# Reshaping an antibody against an acidic YceI-like surface

The surface this antibody covers consists almost entirely of beta strands and is rich in glutamate and aspartate. It belongs to a lipid/polyisoprenoid-binding YceI-like domain-containing protein from Halomonadaceae.

Target sequence: MLNIAPAMADQQTPETDNINDVPAGNYTIDPLHSKITWGVDHYGFSHYEGQFVDLSGSLRLGEDPADSNLKIEIPLNRVLTGSDLSEHLQGEKFFNSSKHPTATFTSTNIELDGDDEATIIGDLSLNGQTHPVEIEAEFNRGGVYAFDKKYHIGFNGEATIKRSDFAINYLMPEGDQQGISDEVKLQIEAEFVPE

Starting antibody Fv: VH: QVQLQESGPGLVKPSETLSLTCTVSGFSVTHRQKHWVRQAPGKGLEWLGVIYYSGSTHYNTPFTSRLTISVDTSKNQFSLKLSSVTAADTAVYYCARKGAYGLRHWGQGTLVTVSS VL: EIVLTQSPDFQSVTPKEKVTITCRASQSISSYLHWYQQKPDQSPKLLIKHSSQLASGIPSRFSGSGSGTDFTLTINSLEAEDAATYYCQQSFSEEYTFGQGTKLEIK

Backbone model:
């Protein structure tokens, strides 16, 4: 007989801040509580931000968290800026979303850092270009969300990409001329629930 | 367990090149953001530069002509070279690795004195 | 270059007191502001990340707040072991900068 943890009723929904306590298995992203905020320098005037929402994807969490797989799909037509730029960003010079409607991220390696952080390395496909990207991720909490009664596991992450790697070159700074920065900062907030 | 350890000569003559190595364990040196930070005696922290997982670098503007950060994957190390040093380069040098936010892991630091 | 200005430069405090340290950025840095504690002859230690998130292993008497240009580190009930120099640091730019530091001493 296997000696189960002291709170057997809690083993499938443990309250924890340690990723090693989270039950292995398949999880799906919660689109209501997950988003990606992107930011660029805009002509030196401001840090301009927008968001991608309505994410879909899955996390297969291994018994060893380093042996996990993450796949995320990002619908580009769901970009939010609060302005007419949301529509303009769909164009051929930016996301080219009519031809490439979805960006995708598929993990290729996960390196743990203690019980609460990891580097997630994976392939980002955006605008028909695929390049490796590192996400510095943090596990915040696993617990039951009172309003939907489901087990949630919450993460945040940070990454920086160069839009030129994805052939999004419009309005780049040139020499002393201002423009929209090549660097794009990504701030990731994600919650996952069991499938 | 992530660890970083600086090594190199503690004394460098003026006009020569300061060369330091950071040996890392608990992660691959080809991953993460790897940073160098220094602190002159009695002074604050001064960021020097970073090497990204891609191999790209970014240096603090005053150091762009003198500073090189590189990686040696066979030894799981990254390094700092600062050319044409003067007494103003006397400092404790730290290697550090970024976490999700901020510089999560630091080496113990090594004092480098620039003196004849 | 983004300049971070801390206040005060130095403060002598009694144990159990509440301590507030501020950091002001020369331009908006959103929430990309981190706090470090450095004790004498030690490496800096990450204390608060992304303005307000407590780093792993850091006591709950520490807290951070702010966004944009004005940020605050608070120690709610100072302990003797908190005697150290505190630095803010921004990662909004690829070119990181630190504040000049705030030294706390215990009376």
């Amino acid at each position: 007989m296997l000696n189960i943890a002291p709170a057997m009723a809690d083993q499938q929904t443990p309250e924890t801040d340690n990723i090693n306590d989270v039950p292995a298995g398949n999880y799906t992203i919660d689109p209501l509580h997950s988003k990606i905020t992107w930011g660029v320098d805009h002509y030196g005037f401001s840090h301009y931000e927008g968001q991608f929402v309505d994410l879909s994807g899955s996390l297969r969490l291994g018994e060893d968290p380093a042996d996990s797989n993450l796949k995320i799909e990002i619908p580009l037509n769901r970009v939010l800026t609060g302005s007419d730029l949301s529509e303009h960003l769909q164009g051929e010079k930016f996301f080219n979303s009519s031809k490439h409607p979805t960006a995708t991220f598929t993990s290729t390696n996960i390196e743990l850092d203690g019980d609460d952080e990891a580097t997630i390395i994976g392939d980002l496909s955006l605008n028909g270009q695929t390049h490796p990207v590192e996400i510095e991720a943090e596990f915040n909490r696993g617990g039951v969300y009172a309003f939907d009664k489901k087990y949630h596991i919450g993460f945040n992450g940070e990454a920086t990409i160069k839009r030129s790697d994805f052939a999004i070159n419009y309005l780049m700074p040139e020499g002393d001329q201002q423009g929209i920065s090549d660097e794009v900062k990504l701030q990731i907030e994600a919650e996952f629930v069991p499938e | 367990q992530v660890q970083l350890q600086e090594s190199g000569p503690g004394l460098v003559k003026p006009s020569e090149t300061l060369s330091l190595t950071c040996t890392v364990s608990g992660f691959s040196v080809t991953h993460r953001q790897k940073h160098w930070v220094r602190q002159a005696p009695g002074k604050g922290l001064e960021w020097l530069g970073v090497i990204y997982y891609s191999g790209s670098t970014h240096y603090n503007t005053p150091f762009t002509s003198r500073l090189t950060i590189s990686v040696d994957t066979s030894k799981n190390q990254f390094s700092l070279k600062l050319s044409s040093v003067t007494a103003a380069d006397t400092a404790v040098y730290y290697c550090a690795r970024k976490g999700a936010y901020g510089l999560r892991h630091w080496g113990q630091g090594t004092l480098v004195t620039v003196s004849s | 270059e983004i300049v971070l200005t801390q206040s005060p430069d130095f403060q002598s405090v009694t144990p159990k007191e509440k301590v507030t340290i501020t950091c002001r950025a020369s331009q908006s840095i959103s929430s990309y502001l981190h706090w470090y504690q450095q004790k004498p002859d030690q490496s800096p230690k990450l204390l608060i990340k992304h303005s307000s998130q407590l780093a792993s292993g850091i006591p709950s008497r520490f807290s951070g707040s702010g966004s944009g240009t004005d940020f605050t580190l608070t120690i709610n009930s100072l302990e003797a072991e908190d005697a150290a120099t505190y630095y803010c640091q921004q990662s909004f730019s690829e070119e990181y900068t630190f504040g000049q530091g705030t030294k706390l001493e215990i009376k």

Every structure and binding effect here is predicted by computer, not measured. Binder residues are labelled heavy or light and numbered sequentially along each chain, without an antibody numbering scheme. Each variant is compared with the template, the best design so far.

## 1. Light E94K

Is E94K, in CDR-L3, expected to keep, gain or lose binding?

Result: Likely to keep it. Light Glu94 sits against the like-charged target Glu183, and lysine turns that encounter into a salt bridge. The cost of shedding water may offset the attraction. The template is unchanged.

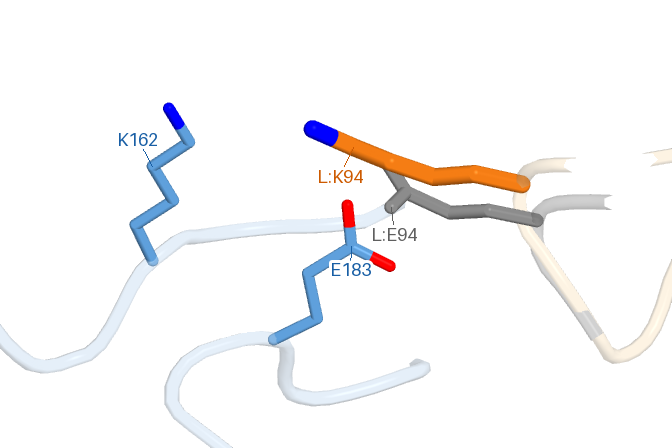
Light E94K, with the old side chain in gray, the new one in orange, and target Lys162 and Glu183 in blue. Dashes in these pictures mark polar contacts in a single prediction; the discussion ignores those that don't recur across predictions.

## 2. Heavy F27R

Does F27R, in CDR-H1, make the modelled binder stickier?

Result: No, far less sticky in the prediction. Heavy Phe27 only grazes target Glu111, yet with arginine the complex cannot be placed reliably, leaving no contacts to explain the loss. Phenylalanine stays.

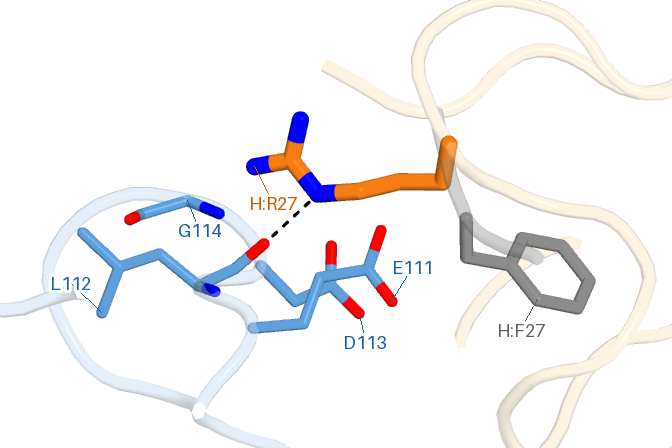
Heavy F27R beside target Glu111, Leu112, Asp113 and Gly114.

## 3. Heavy R104K

Should we expect R104K, in CDR-H3, to leave binding intact or change it?

Result: Expect a large change for the worse. Heavy Arg104 forms salt bridges with target Asp113, Asp116 and Glu117. Lysine keeps the charge but yields no trustworthy binding arrangement, so the cause remains unclear. Arginine stays.

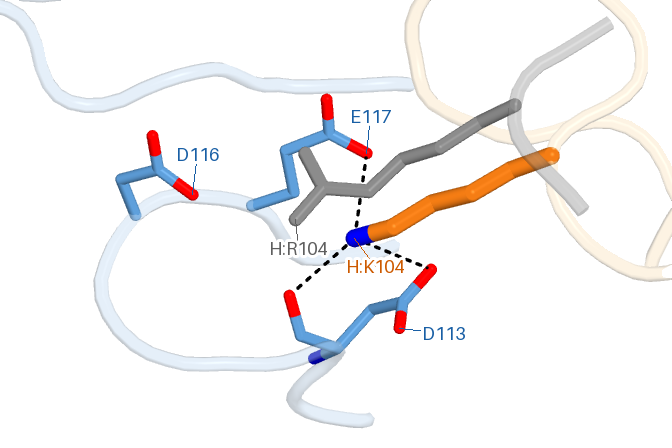
Heavy R104K beside target Asp113, Asp116 and Glu117.

## 4. Light F92L

Does F92L, in CDR-L3, reduce predicted affinity?

Result: No, predicted affinity rises sharply, and this variant becomes the template. Light Phe92 rests against target His47, while leucine touches both His47 and target Lys185. The smaller, branched side chain may let the antibody settle differently: heavy Arg32 gains a salt bridge to target Asp113 and moves a hydrogen bond from the backbone of target Glu111 to that of Ala118.

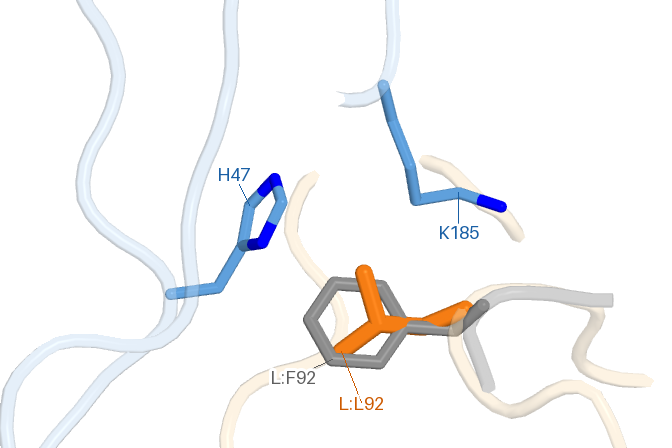
Light F92L beside target His47 and Lys185.

## 5. Heavy F27N

Is the F27N variant, in CDR-H1, likely to keep, gain or lose binding?

Result: Expected to keep it. Heavy Phe27 now lies against target Asp113. Asparagine instead hydrogen-bonds to target Glu111 and the Leu112 backbone, but heavy Arg32 and Arg97 lose salt bridges. The changes may cancel, and the template stands.

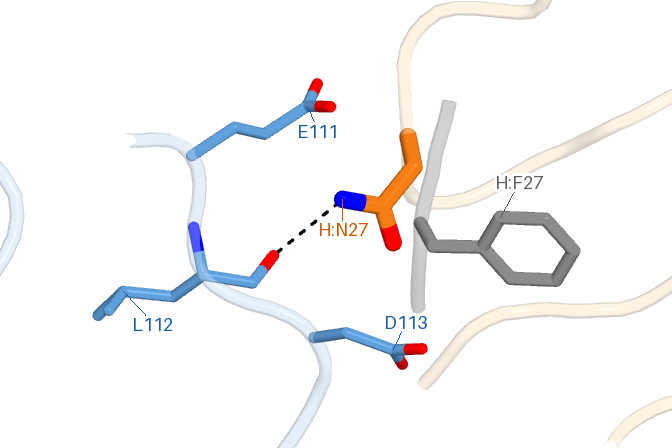
Heavy F27N beside target Glu111, Leu112 and Asp113.

## 6. Heavy A100I

Is A100I, in CDR-H3, predicted to make the binder stickier?

Result: Yes, stickier in the model, and the swap joins light F92L in the template. Heavy Ala100 touches target Glu138 and Asn156. Isoleucine also reaches target Glu117, Glu136, Gly157 and Glu158, and its backbone hydrogen bond moves from Glu138 to Glu117. Fuller packing probably helps, since even glutamates offer nonpolar carbon stems to lean on.

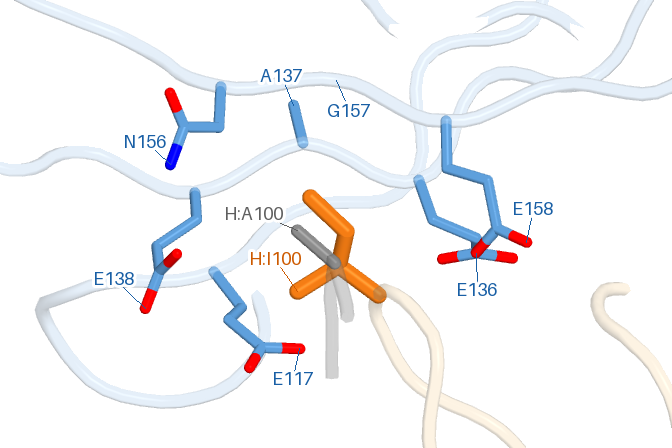
Heavy A100I among target Glu117, Glu136, Glu138, Asn156 and Glu158.

## 7. Heavy I100F

Should we expect I100F, at the same position, to preserve binding or alter it?

Result: Expect it to worsen greatly. Phenylalanine retains most of isoleucine's neighbours, trading packing against target Glu117 for Ala137. However, heavy Tyr101 loses its hold on target Glu158, and light Tyr32 leaves target Lys185. The rigid ring may displace its surroundings. Isoleucine stays.

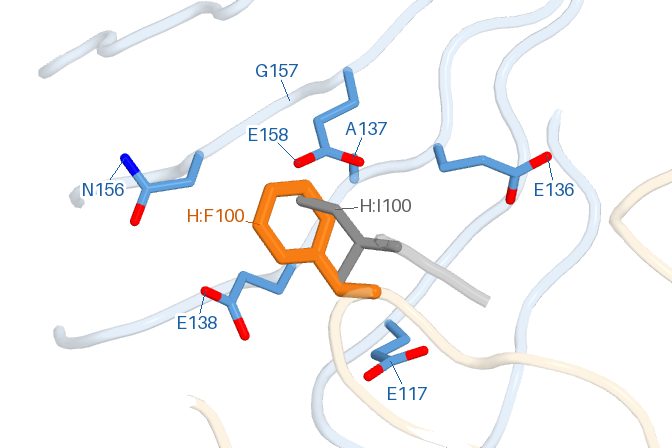
Heavy I100F among target Glu117, Glu136, Ala137, Glu138 and Glu158.

## 8. Heavy S28N

Does S28N, in CDR-H1, reduce computed affinity?

Result: No, computed affinity seems steady. Both serine and asparagine hydrogen-bond to target Glu111 through their own backbone, which probably makes the side chain secondary. The template stands.

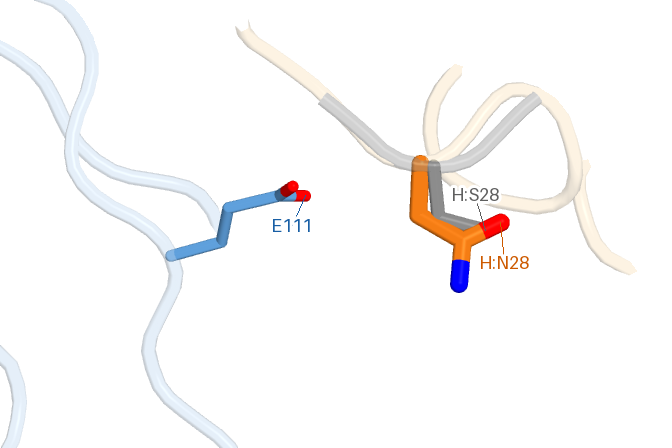
Heavy S28N beside target Glu111.

## 9. Heavy R104N

Would R104N, in CDR-H3, be expected to keep, gain or lose binding?

Result: Likely to keep it. Arginine's salt bridges give way to hydrogen bonds from asparagine to target Asp113 and Glu117. Positive charge therefore seems dispensable in this template, provided suitable hydrogen-bond donors remain. The swap is not adopted.

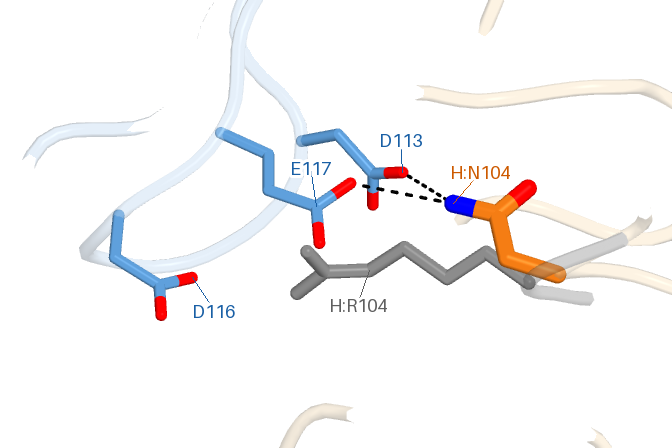
Heavy R104N beside target Asp113, Asp116 and Glu117.

## 10. Heavy H31Q

Does H31Q, in CDR-H1, make the modelled antibody stickier?

Result: No, it is predicted to be about equally sticky. Heavy His31 hydrogen-bonds to target Glu111 and leans on target Ile121, whereas glutamine merely brushes this patch. Those contacts apparently contribute little. Histidine stays.

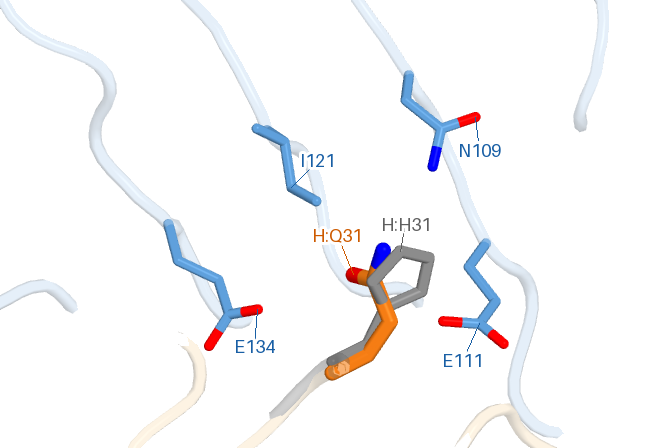
Heavy H31Q beside target Asn109, Glu111, Ile121 and Glu134.

## 11. Light Q53R

Should Q53R, in CDR-L2, leave predicted binding intact or change it?

Result: Expect it to stay intact. Light Gln53 scarcely reaches target Glu138 and Asn156. Arginine makes a salt bridge to Glu138 and a hydrogen bond to target Asn140. Light Lys49 already pairs with that glutamate, perhaps limiting the benefit. The template stands.

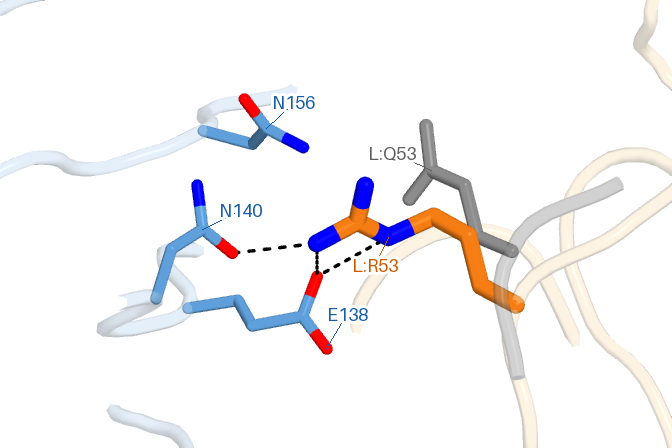
Light Q53R beside target Glu138, Asn140 and Asn156.

## 12. Heavy H31N

Does H31N, in CDR-H1, lower modelled affinity?

Result: No, modelled affinity looks steady. Asparagine preserves histidine's hydrogen bond to target Glu111 but loses the contact with target Ile121, again suggesting a position tolerant of polar replacements. Histidine stays.

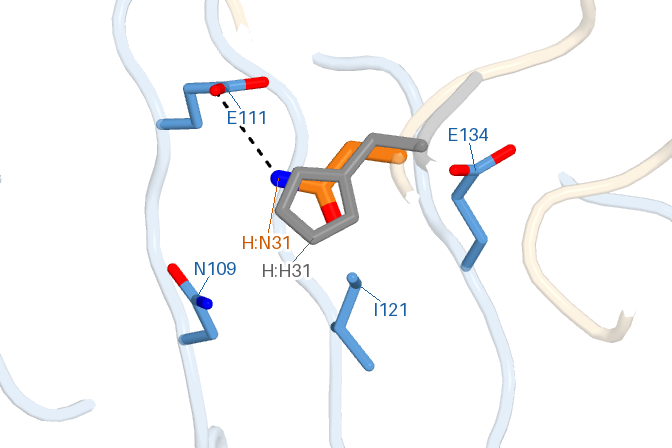
Heavy H31N beside target Asn109, Glu111, Ile121 and Glu134.

## 13. Heavy I100Y

Is I100Y, in CDR-H3, expected to keep, gain or lose binding?

Result: Likely to lose binding. Tyrosine keeps isoleucine's contacts, adds target Ala137 and hydrogen-bonds to target Gln187, but light Tyr32 and His50 lose their contacts with that glutamine. As with phenylalanine, a ring seems to disturb its neighbours. Isoleucine stays.

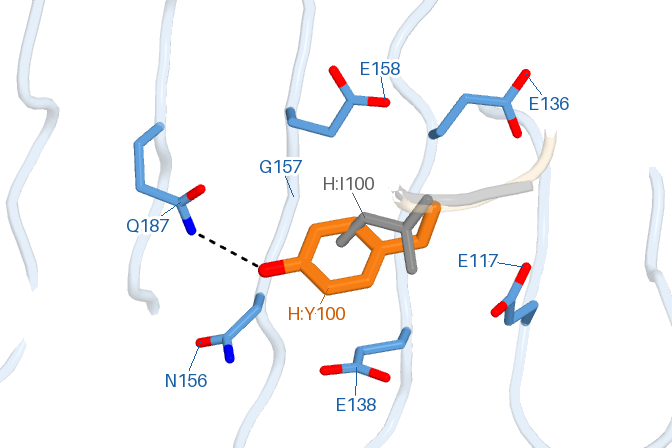
Heavy I100Y among target Glu117, Glu136, Glu138, Glu158 and Gln187.

## 14. Heavy R104E

Is the binder predicted to be stickier with R104E, in CDR-H3?

Result: No, less sticky in the model. Glutamate puts negative charge near target Asp113 and Glu117, where arginine forms salt bridges. Since neutral asparagine is tolerated, repulsion is a likelier cause than the missing bridges, though it cannot explain lysine's result. Arginine stays.

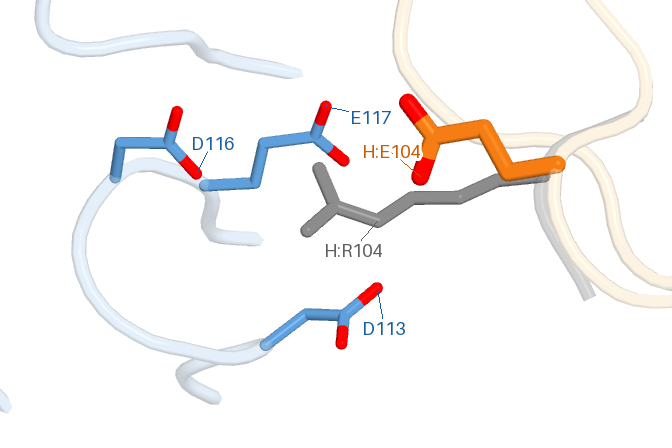
Heavy R104E beside target Asp113, Asp116 and Glu117.

## 15. Light Y32K

Should we expect Y32K, in CDR-L1, to leave binding intact or change it?

Result: Expect a change for the worse. Light Tyr32 lies against target Lys185 and Gln187. Lysine instead forms a salt bridge with target Glu158, which loses its packing with heavy Ile100 and its hydrogen bond to the heavy Tyr101 backbone. The new bridge may cost more than it supplies. Tyrosine stays.

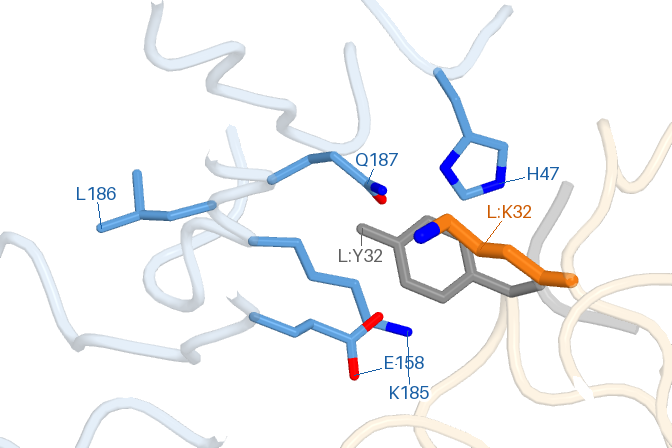
Light Y32K beside target His47, Glu158, Lys185 and Gln187.

## 16. Light Y32T

Does Y32T, at the same position, reduce predicted affinity?

Result: No, predicted affinity seems steady. Threonine makes no lasting target contact, but heavy Tyr101 takes up target Gln187, possibly compensating. This suggests that lysine's penalty involves more than losing the ring. The template stands.

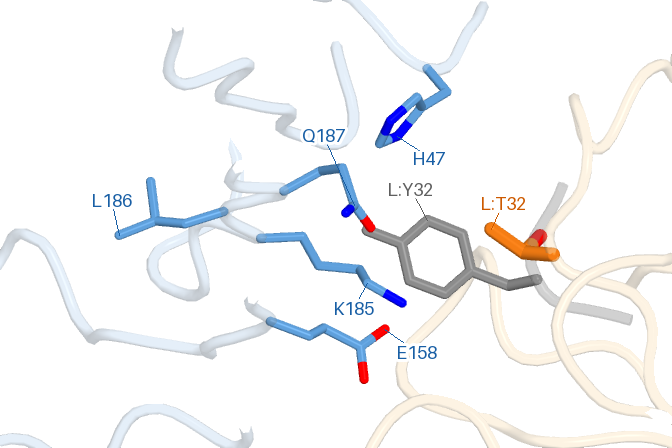
Light Y32T beside target His47, Glu158, Lys185 and Gln187.

## 17. Light S30G

Is S30G, in CDR-L1, likely to keep, gain or lose binding?

Result: Expected to keep it. Light Ser30 hydrogen-bonds to target Glu49, while glycine has no persistent contact. Water may readily replace that bond. Serine stays.

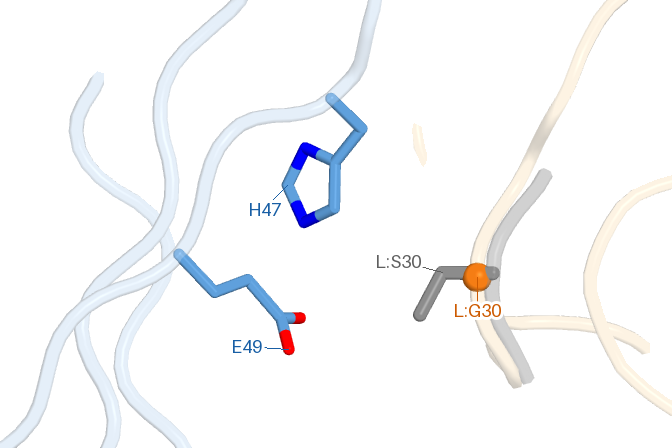
Light S30G beside target His47 and Glu49.

## What this target wants

The best design carries light F92L and heavy A100I. It is predicted to bind far better than the start, with a confidently modelled interface.

Final sequence: VH: QVQLQESGPGLVKPSETLSLTCTVSGFSVTHRQKHWVRQAPGKGLEWLGVIYYSGSTHYNTPFTSRLTISVDTSKNQFSLKLSSVTAADTAVYYCARKGIYGLRHWGQGTLVTVSS VL: EIVLTQSPDFQSVTPKEKVTITCRASQSISSYLHWYQQKPDQSPKLLIKHSSQLASGIPSRFSGSGSGTDFTLTINSLEAEDAATYYCQQSLSEEYTFGQGTKLEIK

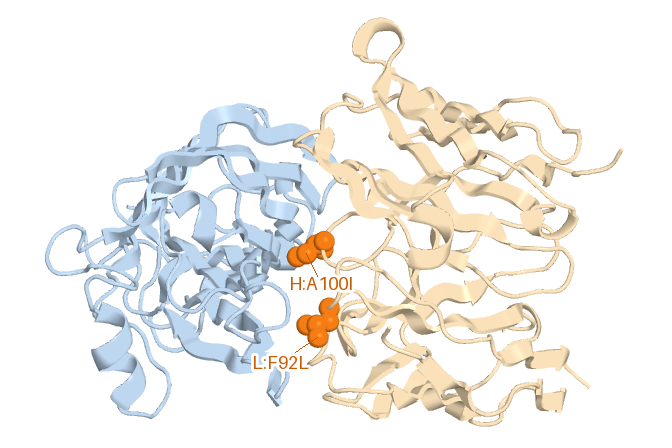
The final complex, with the target in pale blue, the binder in pale orange, and the light F92L and heavy A100I side chains as orange spheres.

The modelled interface rests on positive and polar groups facing the target's acids. Heavy Arg32 pairs with target Glu136, heavy Arg97 with target Asp113, heavy Lys98 with target Glu158, and light Lys49 with target Glu117 and Glu138. At heavy 104, the predictions favor arginine or asparagine over glutamate or lysine, although lysine is tried only in the starting design.

Within that charged setting, the gains appear to come from shape. The predictions favor branched, nonpolar side chains: leucine at light 92, against target His47, and isoleucine at heavy 100, across the strands bearing target Glu136 and Glu158. Heavy 28 and 31 and light 30 tolerate the swaps tried, and light 32 accepts tyrosine or threonine.

The predictions disfavor aromatic rings at heavy 100, arginine at heavy 27 and lysine at light 32, and they give no reward for extra salt bridges at light 53 or 94. Even on this acidic surface, they favor a close fit that spares neighbouring contacts over added positive charge.